Nanobody swaps against MxaD

The target is the MxaD protein from Pseudomonadota: MNIRIRAAALAAGLLALPALAHGPTPHKADETVVIARPPTDVWKAIGDFDGLARWNPAVKQSAASNGNAPGSERTVVLATGGQLVDSLDTYDAAAMSYSYRLYQENVEVFPVSYYTAELSVKATDGGSEVLWSARFYRGDTHNDPPENLNDEAAQQAIHRFFRTGLDHLKKTLEK

The starting nanobody, numbered sequentially, is: QVQLVESGGGLVQPGRSLRLSCAASGYTISFFEVAWYRQAPGKQRELVASIVFRDFTYYADSVKGRFTISRDNGKNTVYLQMNSLKPEDTAVYYCNVWPKDYWGQGTQVTVSS

Here is the predicted structure of the unmutated complex.
């Protein structure tokens, strides 16, 4: 009895460790805003990687180690306290887009891990559309995460972060 | 010009193994999310496995413990090792790179007696 239970768990568990093979589910966030301004005006406002604090009120301070060059590390000091670090992956001023990934997480103040994001501007008939997209995982990637680090917490945090910035950008540029 | 080329598919008997490759050219994939999807005829495409930076991985329940995703950044290539293949693994397998949303053309895997 005991040997079969323990032996089965050990033998099956070593090759089929569900926790090691399972992983948390990836999530996606897409937020947009339409702004009645030319794309070049919008890109001037948001196109600097180090300039996040200038247009997103969720960010108290932002600074990057190497401007808009790939590999630049952006320290983001949150208005609510604490900081995280992003790394710039791609920058394309002609396409009005850049992408970045989470380099140094801080799940206690922003309960999201392993994110990759892209910010872009495109022309529309009446002005511009800004798209802020991410794929991400919850802050605690183990099974049974605490409520403050679970999937819902991560989704709420990243959508609020994007929405806060995009709504303020629209209000500022359309004055 | 960016290309993703899947290879390594084929016809195999149940219980056998295959290793799929997704080789990227014109585009460095080392820090992007790379995923394997599969689609059987008449079915919706489904996520099979993904790998992100620092080699953090995800597996669908249907393949966990049997499939392993890995990355060789020196070769700009992502692999899917598929062990203990079953007939229900029969599908066209696609690799995808995000956020640029590039897709390969797919490689057929058929598991049949």
């Amino acid at each position: 009895m005991n040997i079969r239970i323990r032996a089965a768990a050990l033998a099956a568990g070593l090759l089929a460790l569900p926790a090691l093979a399972h992983g948390p589910t990836p999530h996606k966030a897409d937020e947009t805003v339409v702004i009645a301004r030319p794309p070049t005006d919008v890109w001037k406002a948001i196109g600097d990687f180090d300039g996040l604090a200038r247009w997103n009120p969720a960010v108290k301070q932002s600074a990057a180690s190497n401007g808009n060059a790939p590999g630049s590390e952006r320290t983001v000091v949150l208005a609510t306290g604490g900081q995280l670090v992003d790394s710039l992956d791609t920058y394309d001023a002609a396409a009005m887009s850049y992408s970045y990934r989470l380099y140094q997480e801080n799940v206690e103040v922003f309960p999201v891990s392993y994110y990759t994001a892209e910010l872009s501007v495109k022309a529309t008939d009446g002005g511009s559309e800004v798209l802020w997209s991410a794929r991400f995982y919850r802050g605690d990637t183990h099974n049974d995460p605490p409520e403050n680090l679970n999937d819902e917490a991560a989704q709420q945090a990243i959508h609020r972060f994007f929405r806060t910035g995009l709504d303020h950008l629209k209000k500022t540029l359309e004055k | 010009q960016v290309q993703l080329v899947e290879s390594g598919g084929g016809l195999v008997q149940p219980g056998r193994s295959l290793r799929l490759s997704c080789a990227a050219s014109g585009y460095t994939i080392s820090f992007f999310e790379v995923a394997w999807y599969r689609q059987a005829p008449g079915k919706q495409r489904e996520l099979v496995a993904s790998i992100v930076f620092r080699d953090f991985t995800y597996y669908a329940d249907s393949v966990k413990g049997r499939f392993t995703i890995s990355r060789d950044n020196g070769k700009n290539t992502v692999y899917l090792q598929m062990n203990s293949l079953k007939p229900e693994d029969t599908a066209v397998y696609y690799c995808n790179v995000w956020p640029k949303d590039y897709w390969g053309q797919g490689t057929q895997v058929t598991v049949s007696s």

Every structure and binding effect here is a computed prediction, not a measurement.

What happens to binding when the nanobody carries F32→V and F56→Y? It is predicted to deteriorate, so the starting design remains the incumbent, the best so far. Binder F32, in CDR1, rests against target D89, while F56, in CDR2, sits among target P24, Y114, Y137 and T141. Valine removes a ring and tyrosine adds a hydroxyl, but this candidate cannot be placed reliably enough to show which matters.

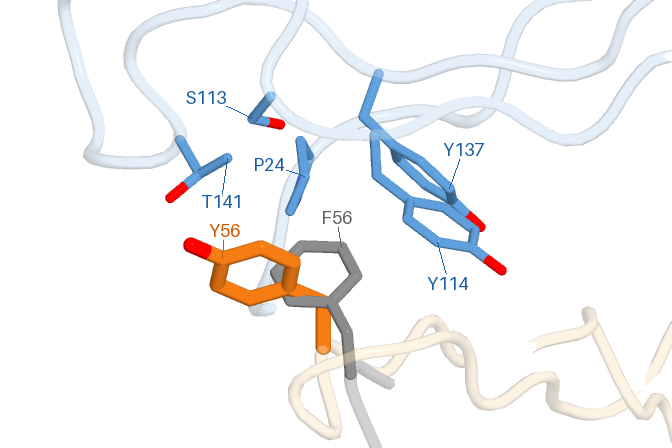
F56→Y near target P24, Y114 and Y137, with the old side chain gray, the new one orange and target residues blue. In every panel, a dashed line is a polar contact in that particular model; a bond that most other predictions lack is treated as absent in the text.

Does binding get worse or better with F31→I and F56→Y? Worse, the prediction says. Binder F31, in CDR1, lies against target D89 and R101, and isoleucine lacks its flat face. The new contacts are uncertain; the shared F56→Y swap is a suspect, though it is not isolated.

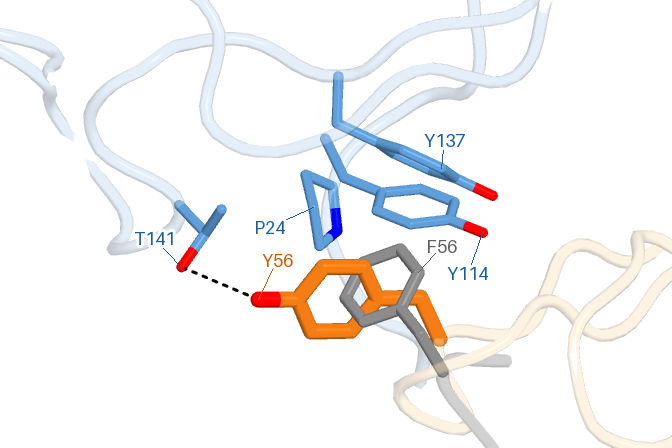
F56→Y beside target P24, Y114, Y137 and T141.

Is F32→V with F53→M predicted to improve on the incumbent? No, it is a step backward. Binder F53, in CDR2, nestles against target R101, L102 and Y114. Flexible methionine may fit there less snugly, but F32 loses its ring too, and no dependable pose emerges.

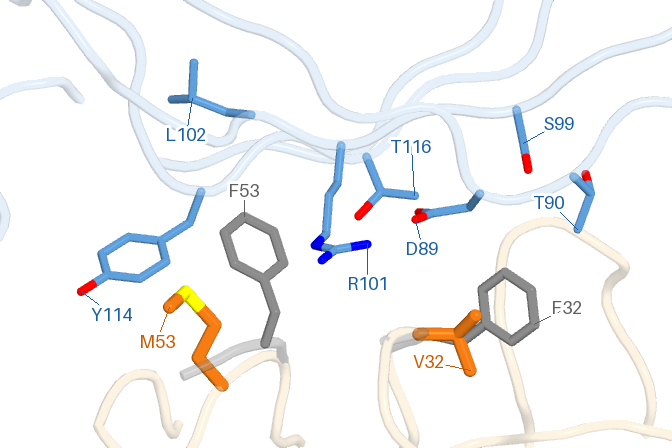
F53→M and F32→V overlaid on the incumbent's pose, near target D89, R101, L102 and Y114.

What is the expected outcome of Y58→L and Y59→L in CDR2? Binding is likely impaired. Binder Y58 covers the target loop at P24, T25 and P26, whereas Y59 only grazes target H22. Aromatic rings pair well with proline, so losing Y58 is the more plausible cost, although the leucines' contacts are unresolved.

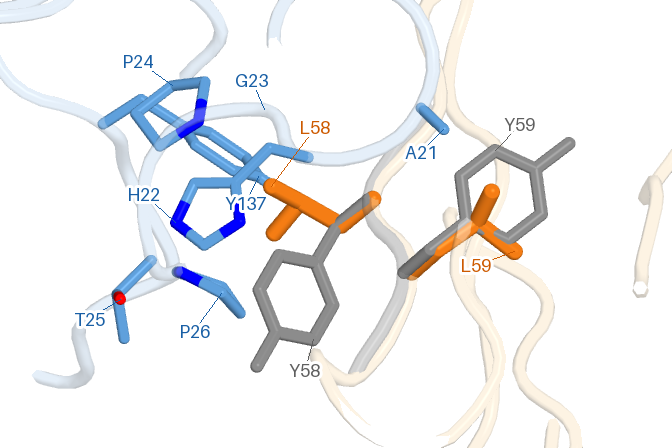
Y58→L and Y59→L overlaid on the incumbent's pose, near target H22, P24, T25 and P26.

What is the net effect of F32→K and P99→H? A net loss in predicted binding. Lysine might seem suited to target D89, which binder F32 touches, but no reliable structure supports that pairing. Meanwhile, the CDR3 loop gives up a rigid proline that rests on target T116.

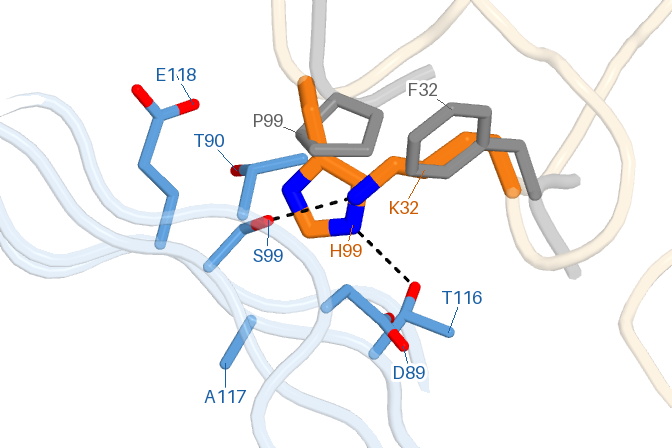
P99→H and F32→K near target D89, S99, T116 and E118.

Is binding stronger or weaker with F31→N and K100→H? Stronger, as modelled, and this candidate becomes the incumbent. Binder position 31 trades packing against target D89 and R101 for a hydrogen bond from its backbone to R101. In CDR3, K100's salt bridge to target E118 gives way to a hydrogen bond from H100, which also leans on target T90. Histidine's compact, polar ring may suit these strand residues, but either swap could supply the gain.

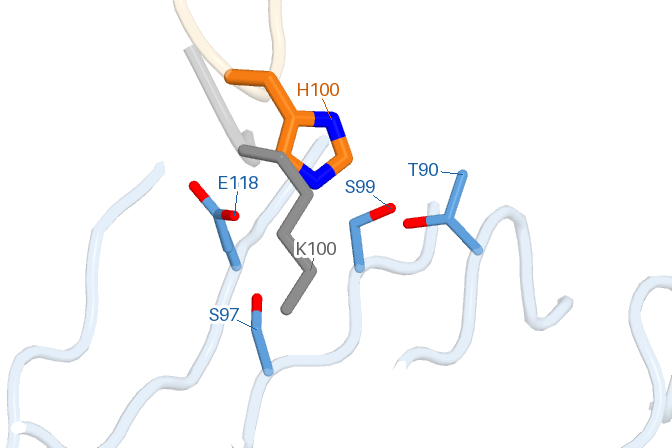
K100→H beside target T90, S97, S99 and E118.

What happens when the new incumbent carries P99→R and H100→Y? Predicted binding deteriorates sharply, leaving no trustworthy pose. Binder P99 now fits against target S99, T116 and E118, and H100 bonds to that same E118. Two larger side chains may crowd this patch, whatever arginine's attraction to glutamate.

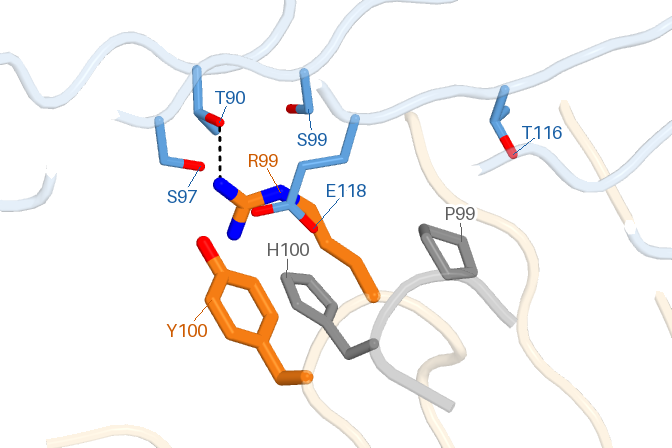
P99→R and H100→Y near target T90, S99, T116 and E118.

Do F53→L and Y58→I make binding worse or better? Much worse, by prediction. Binder F53 meets target R101, L102, Y114 and Y115, and Y58 lines the target's P24 to P26 loop. The replacements cannot be located with confidence, but the result suggests that hydrophobicity alone cannot stand in for both rings.

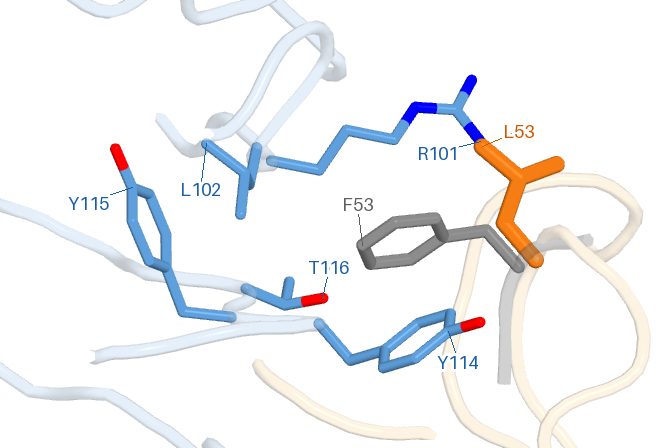
F53→L overlaid on the incumbent's pose, near target R101, L102, Y114 and Y115.

Is V52→A with F56→Y predicted to be an improvement? No, a large step backward, with no settled binding position. Both CDR2 residues touch target Y114. Alanine could leave a gap there, while tyrosine's hydroxyl may lack room or a partner.

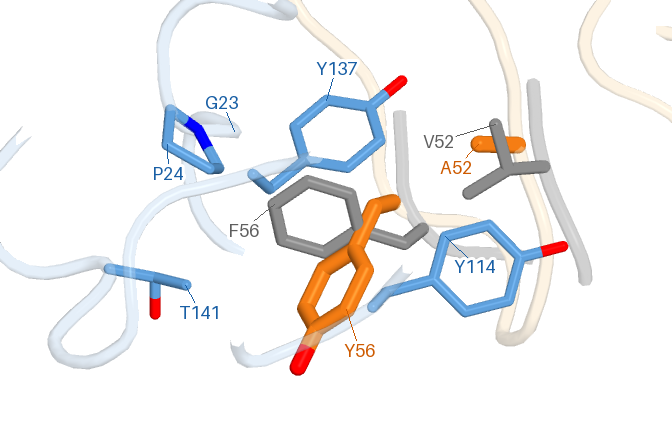
F56→Y and V52→A near target P24, Y114, Y137 and T141.

What outcome is expected from F53→N and W98→F? Binding is likely to be severely impaired. Binder W98, in CDR3, spans target strand residues T116, A117, S133, A134 and R135. Phenylalanine offers less surface, and asparagine removes the ring at binder position 53. Lost packing is a reasonable inference, though the new arrangement is unclear.

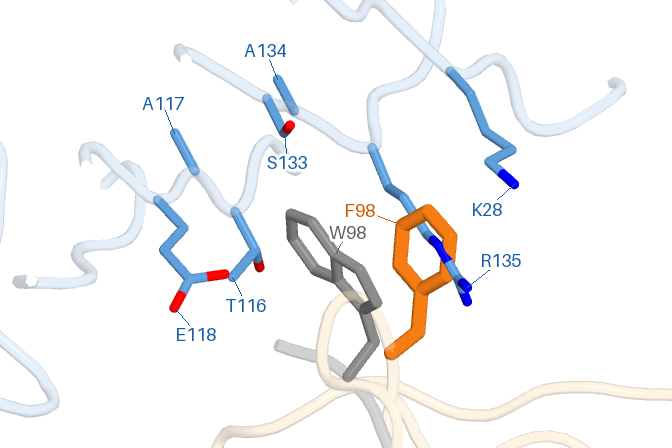
W98→F overlaid on the incumbent's pose, near target T116, A117, S133 and R135.

What net effect follows from F32→D and F56→Y? A heavy loss in computed binding, without a credible pose. Aspartate would put a negative charge near target D89, inviting repulsion, but its effect cannot be separated from that of the hydroxyl added at binder position 56.

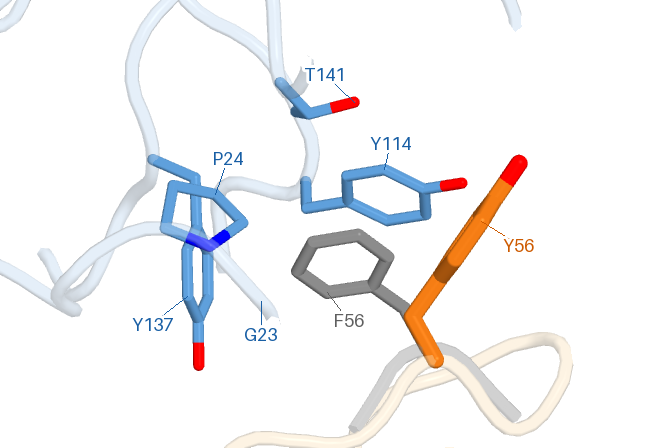
F56→Y overlaid on the incumbent's pose, near target P24, Y114, Y137 and T141.

Which word fits binding with R54→V and P99→Y, stronger or weaker? Weaker, by a wide predicted margin. In the incumbent, CDR2's R54 forms a salt bridge with target E105, which valine cannot do. Tyrosine may also overfill proline's place against target S99, T116 and E118, though its position is undetermined.

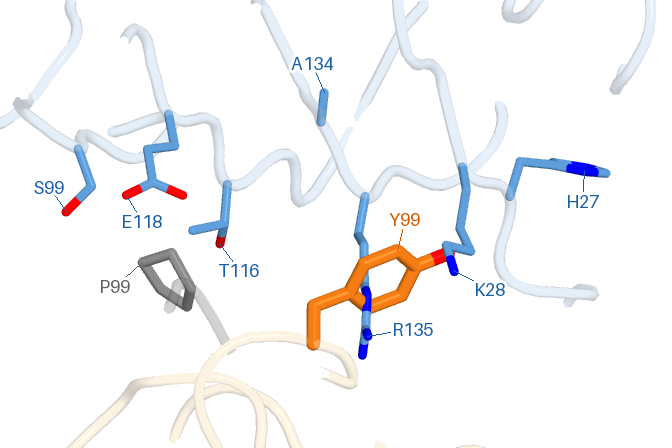
P99→Y overlaid on the incumbent's pose, near target S99, T116 and E118.

What happens to binding with F53→L and R54→I? It is expected to deteriorate. The binder gives up both a ring against target R101 and Y114 and the charge that pairs with target E105. The modelled complex is too uncertain to reveal any replacement contacts.

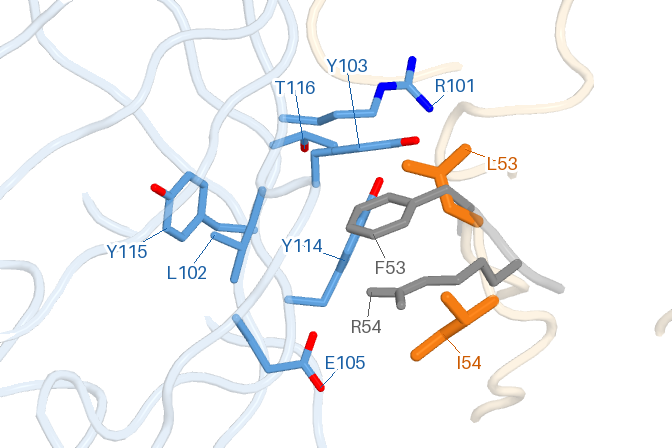
F53→L and R54→I near target R101, L102, E105 and Y114.

Does binding get worse or better with E33→W and D55→N? Far better, the prediction says, and both swaps pass into the incumbent. Binder E33, in CDR1, touches target R135 and forms a salt bridge with it. W33 keeps contact with R135, extends to target P26, F136 and Y137, and hydrogen bonds to target T116. Its broad indole plausibly explains the gain, since neither residue at binder position 55 contacts the target steadily, though the swaps are not tested apart. Elsewhere, binder N31 gains packing against target R101, and H100 loses its hydrogen bond to target E118.

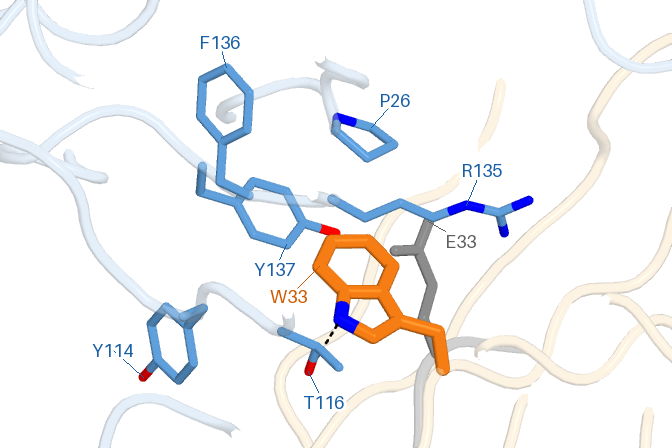
E33→W among target P26, T116, R135, F136 and Y137.

Is N31→S with F56→L predicted to beat this incumbent? No, it falls far behind and finds no convincing pose. Serine shortens the binder side chain next to target R101, and leucine may fill the space among target P24, Y114, Y137 and T141 less well than a flat ring.

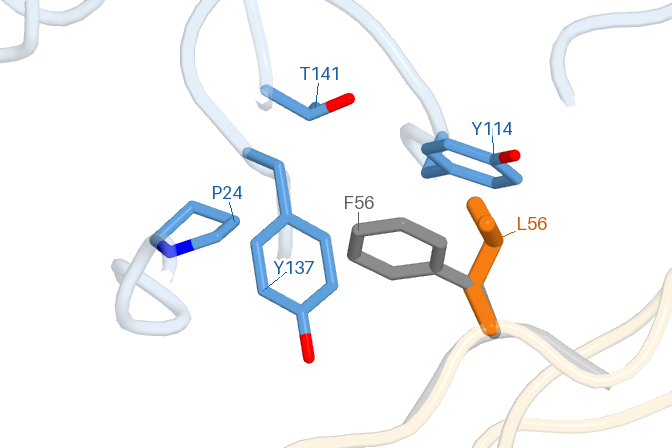
F56→L overlaid on the incumbent's pose, near target P24, Y114, Y137 and T141.

What is the expected result of N31→W and F56→H? Binding is likely much impaired. Tryptophan could crowd target R101, while histidine brings a smaller, more polar ring to target P24, Y114 and Y137. Both explanations are tentative, because the candidate's placement is unreliable.

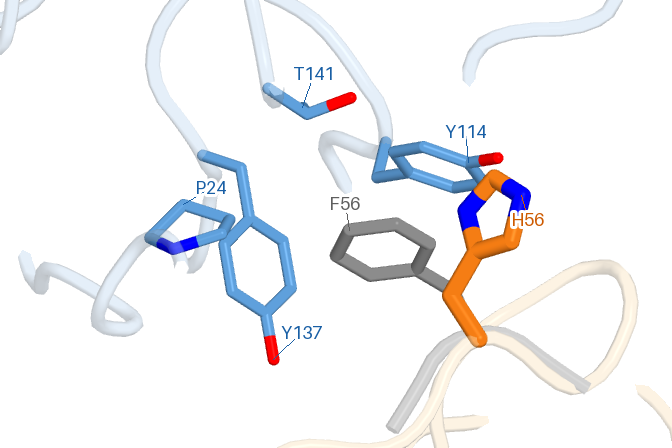
F56→H overlaid on the incumbent's pose, near target P24, Y114, Y137 and T141.

What is the net effect of W33→E and V52→I? A steep loss in predicted binding, with the new contacts unresolved. Restoring glutamate removes the indole that reaches from target P26 to T116, consistent with W33 driving the earlier gain. Isoleucine's extra bulk against target Y114 may contribute too.

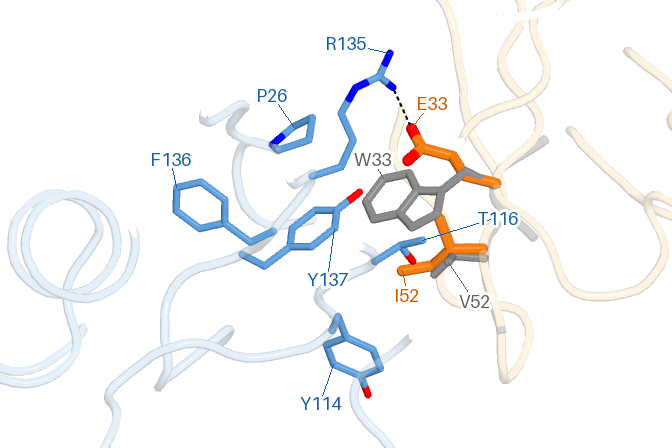
W33→E and V52→I near target P26, Y114, T116 and R135.

Is binding stronger or weaker with W33→M and D101→H? Much weaker, as computed, and no clear pose results. Methionine lacks tryptophan's broad face and its hydrogen bond donor near target T116. Binder D101, in CDR3, forms a salt bridge with target R135 that histidine cannot reproduce, so either loss could matter.

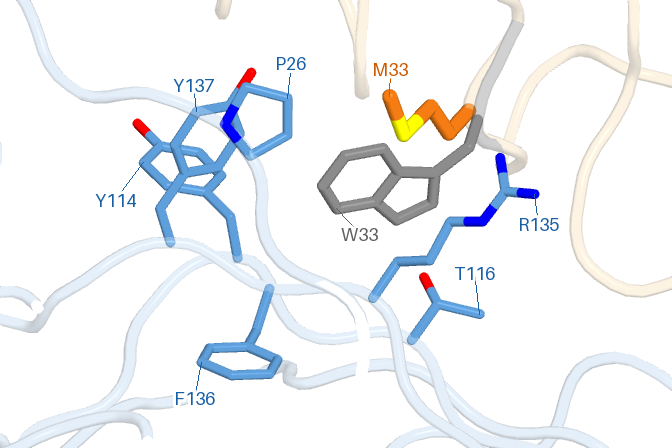
W33→M overlaid on the incumbent's pose, near target P26, T116, R135 and Y137.

The best design overall carries F31→N, E33→W, D55→N and K100→H. Its interface is modelled with confidence, and it is predicted to bind far better than the start.

Its sequence is: QVQLVESGGGLVQPGRSLRLSCAASGYTISNFWVAWYRQAPGKQRELVASIVFRNFTYYADSVKGRFTISRDNGKNTVYLQMNSLKPEDTAVYYCNVWPHDYWGQGTQVTVSS

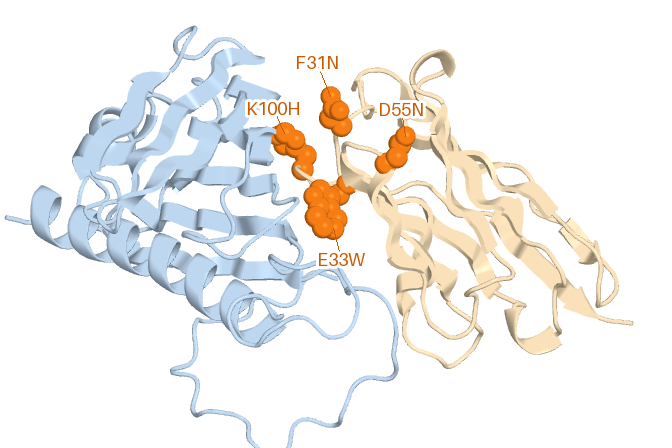
The final complex, with the target pale blue, the binder pale orange and side chains that differ from the start as orange spheres.

The predictions favor an aromatic core on the binder: W33 against target P26, T116 and R135 to Y137; F53 against target R101, L102, Y114 and Y115; F56 among target P24, Y114, Y137 and T141; Y58 along target T25 and P26; and W98 across the target strands bearing T116 and R135. Compact V52 and P99 fill in beside these rings, and F32 covers target D89.

Around that core, they favor polar binder residues: R54 pairing with target E105, D101 and N96 engaging target R135, N31 beside target R101, and H100 against target T90. They discourage shrinking the core rings, replacing F56 even with tyrosine, enlarging P99, or removing the charges of R54 and D101. Because every candidate carries two swaps, each of these preferences remains an inference.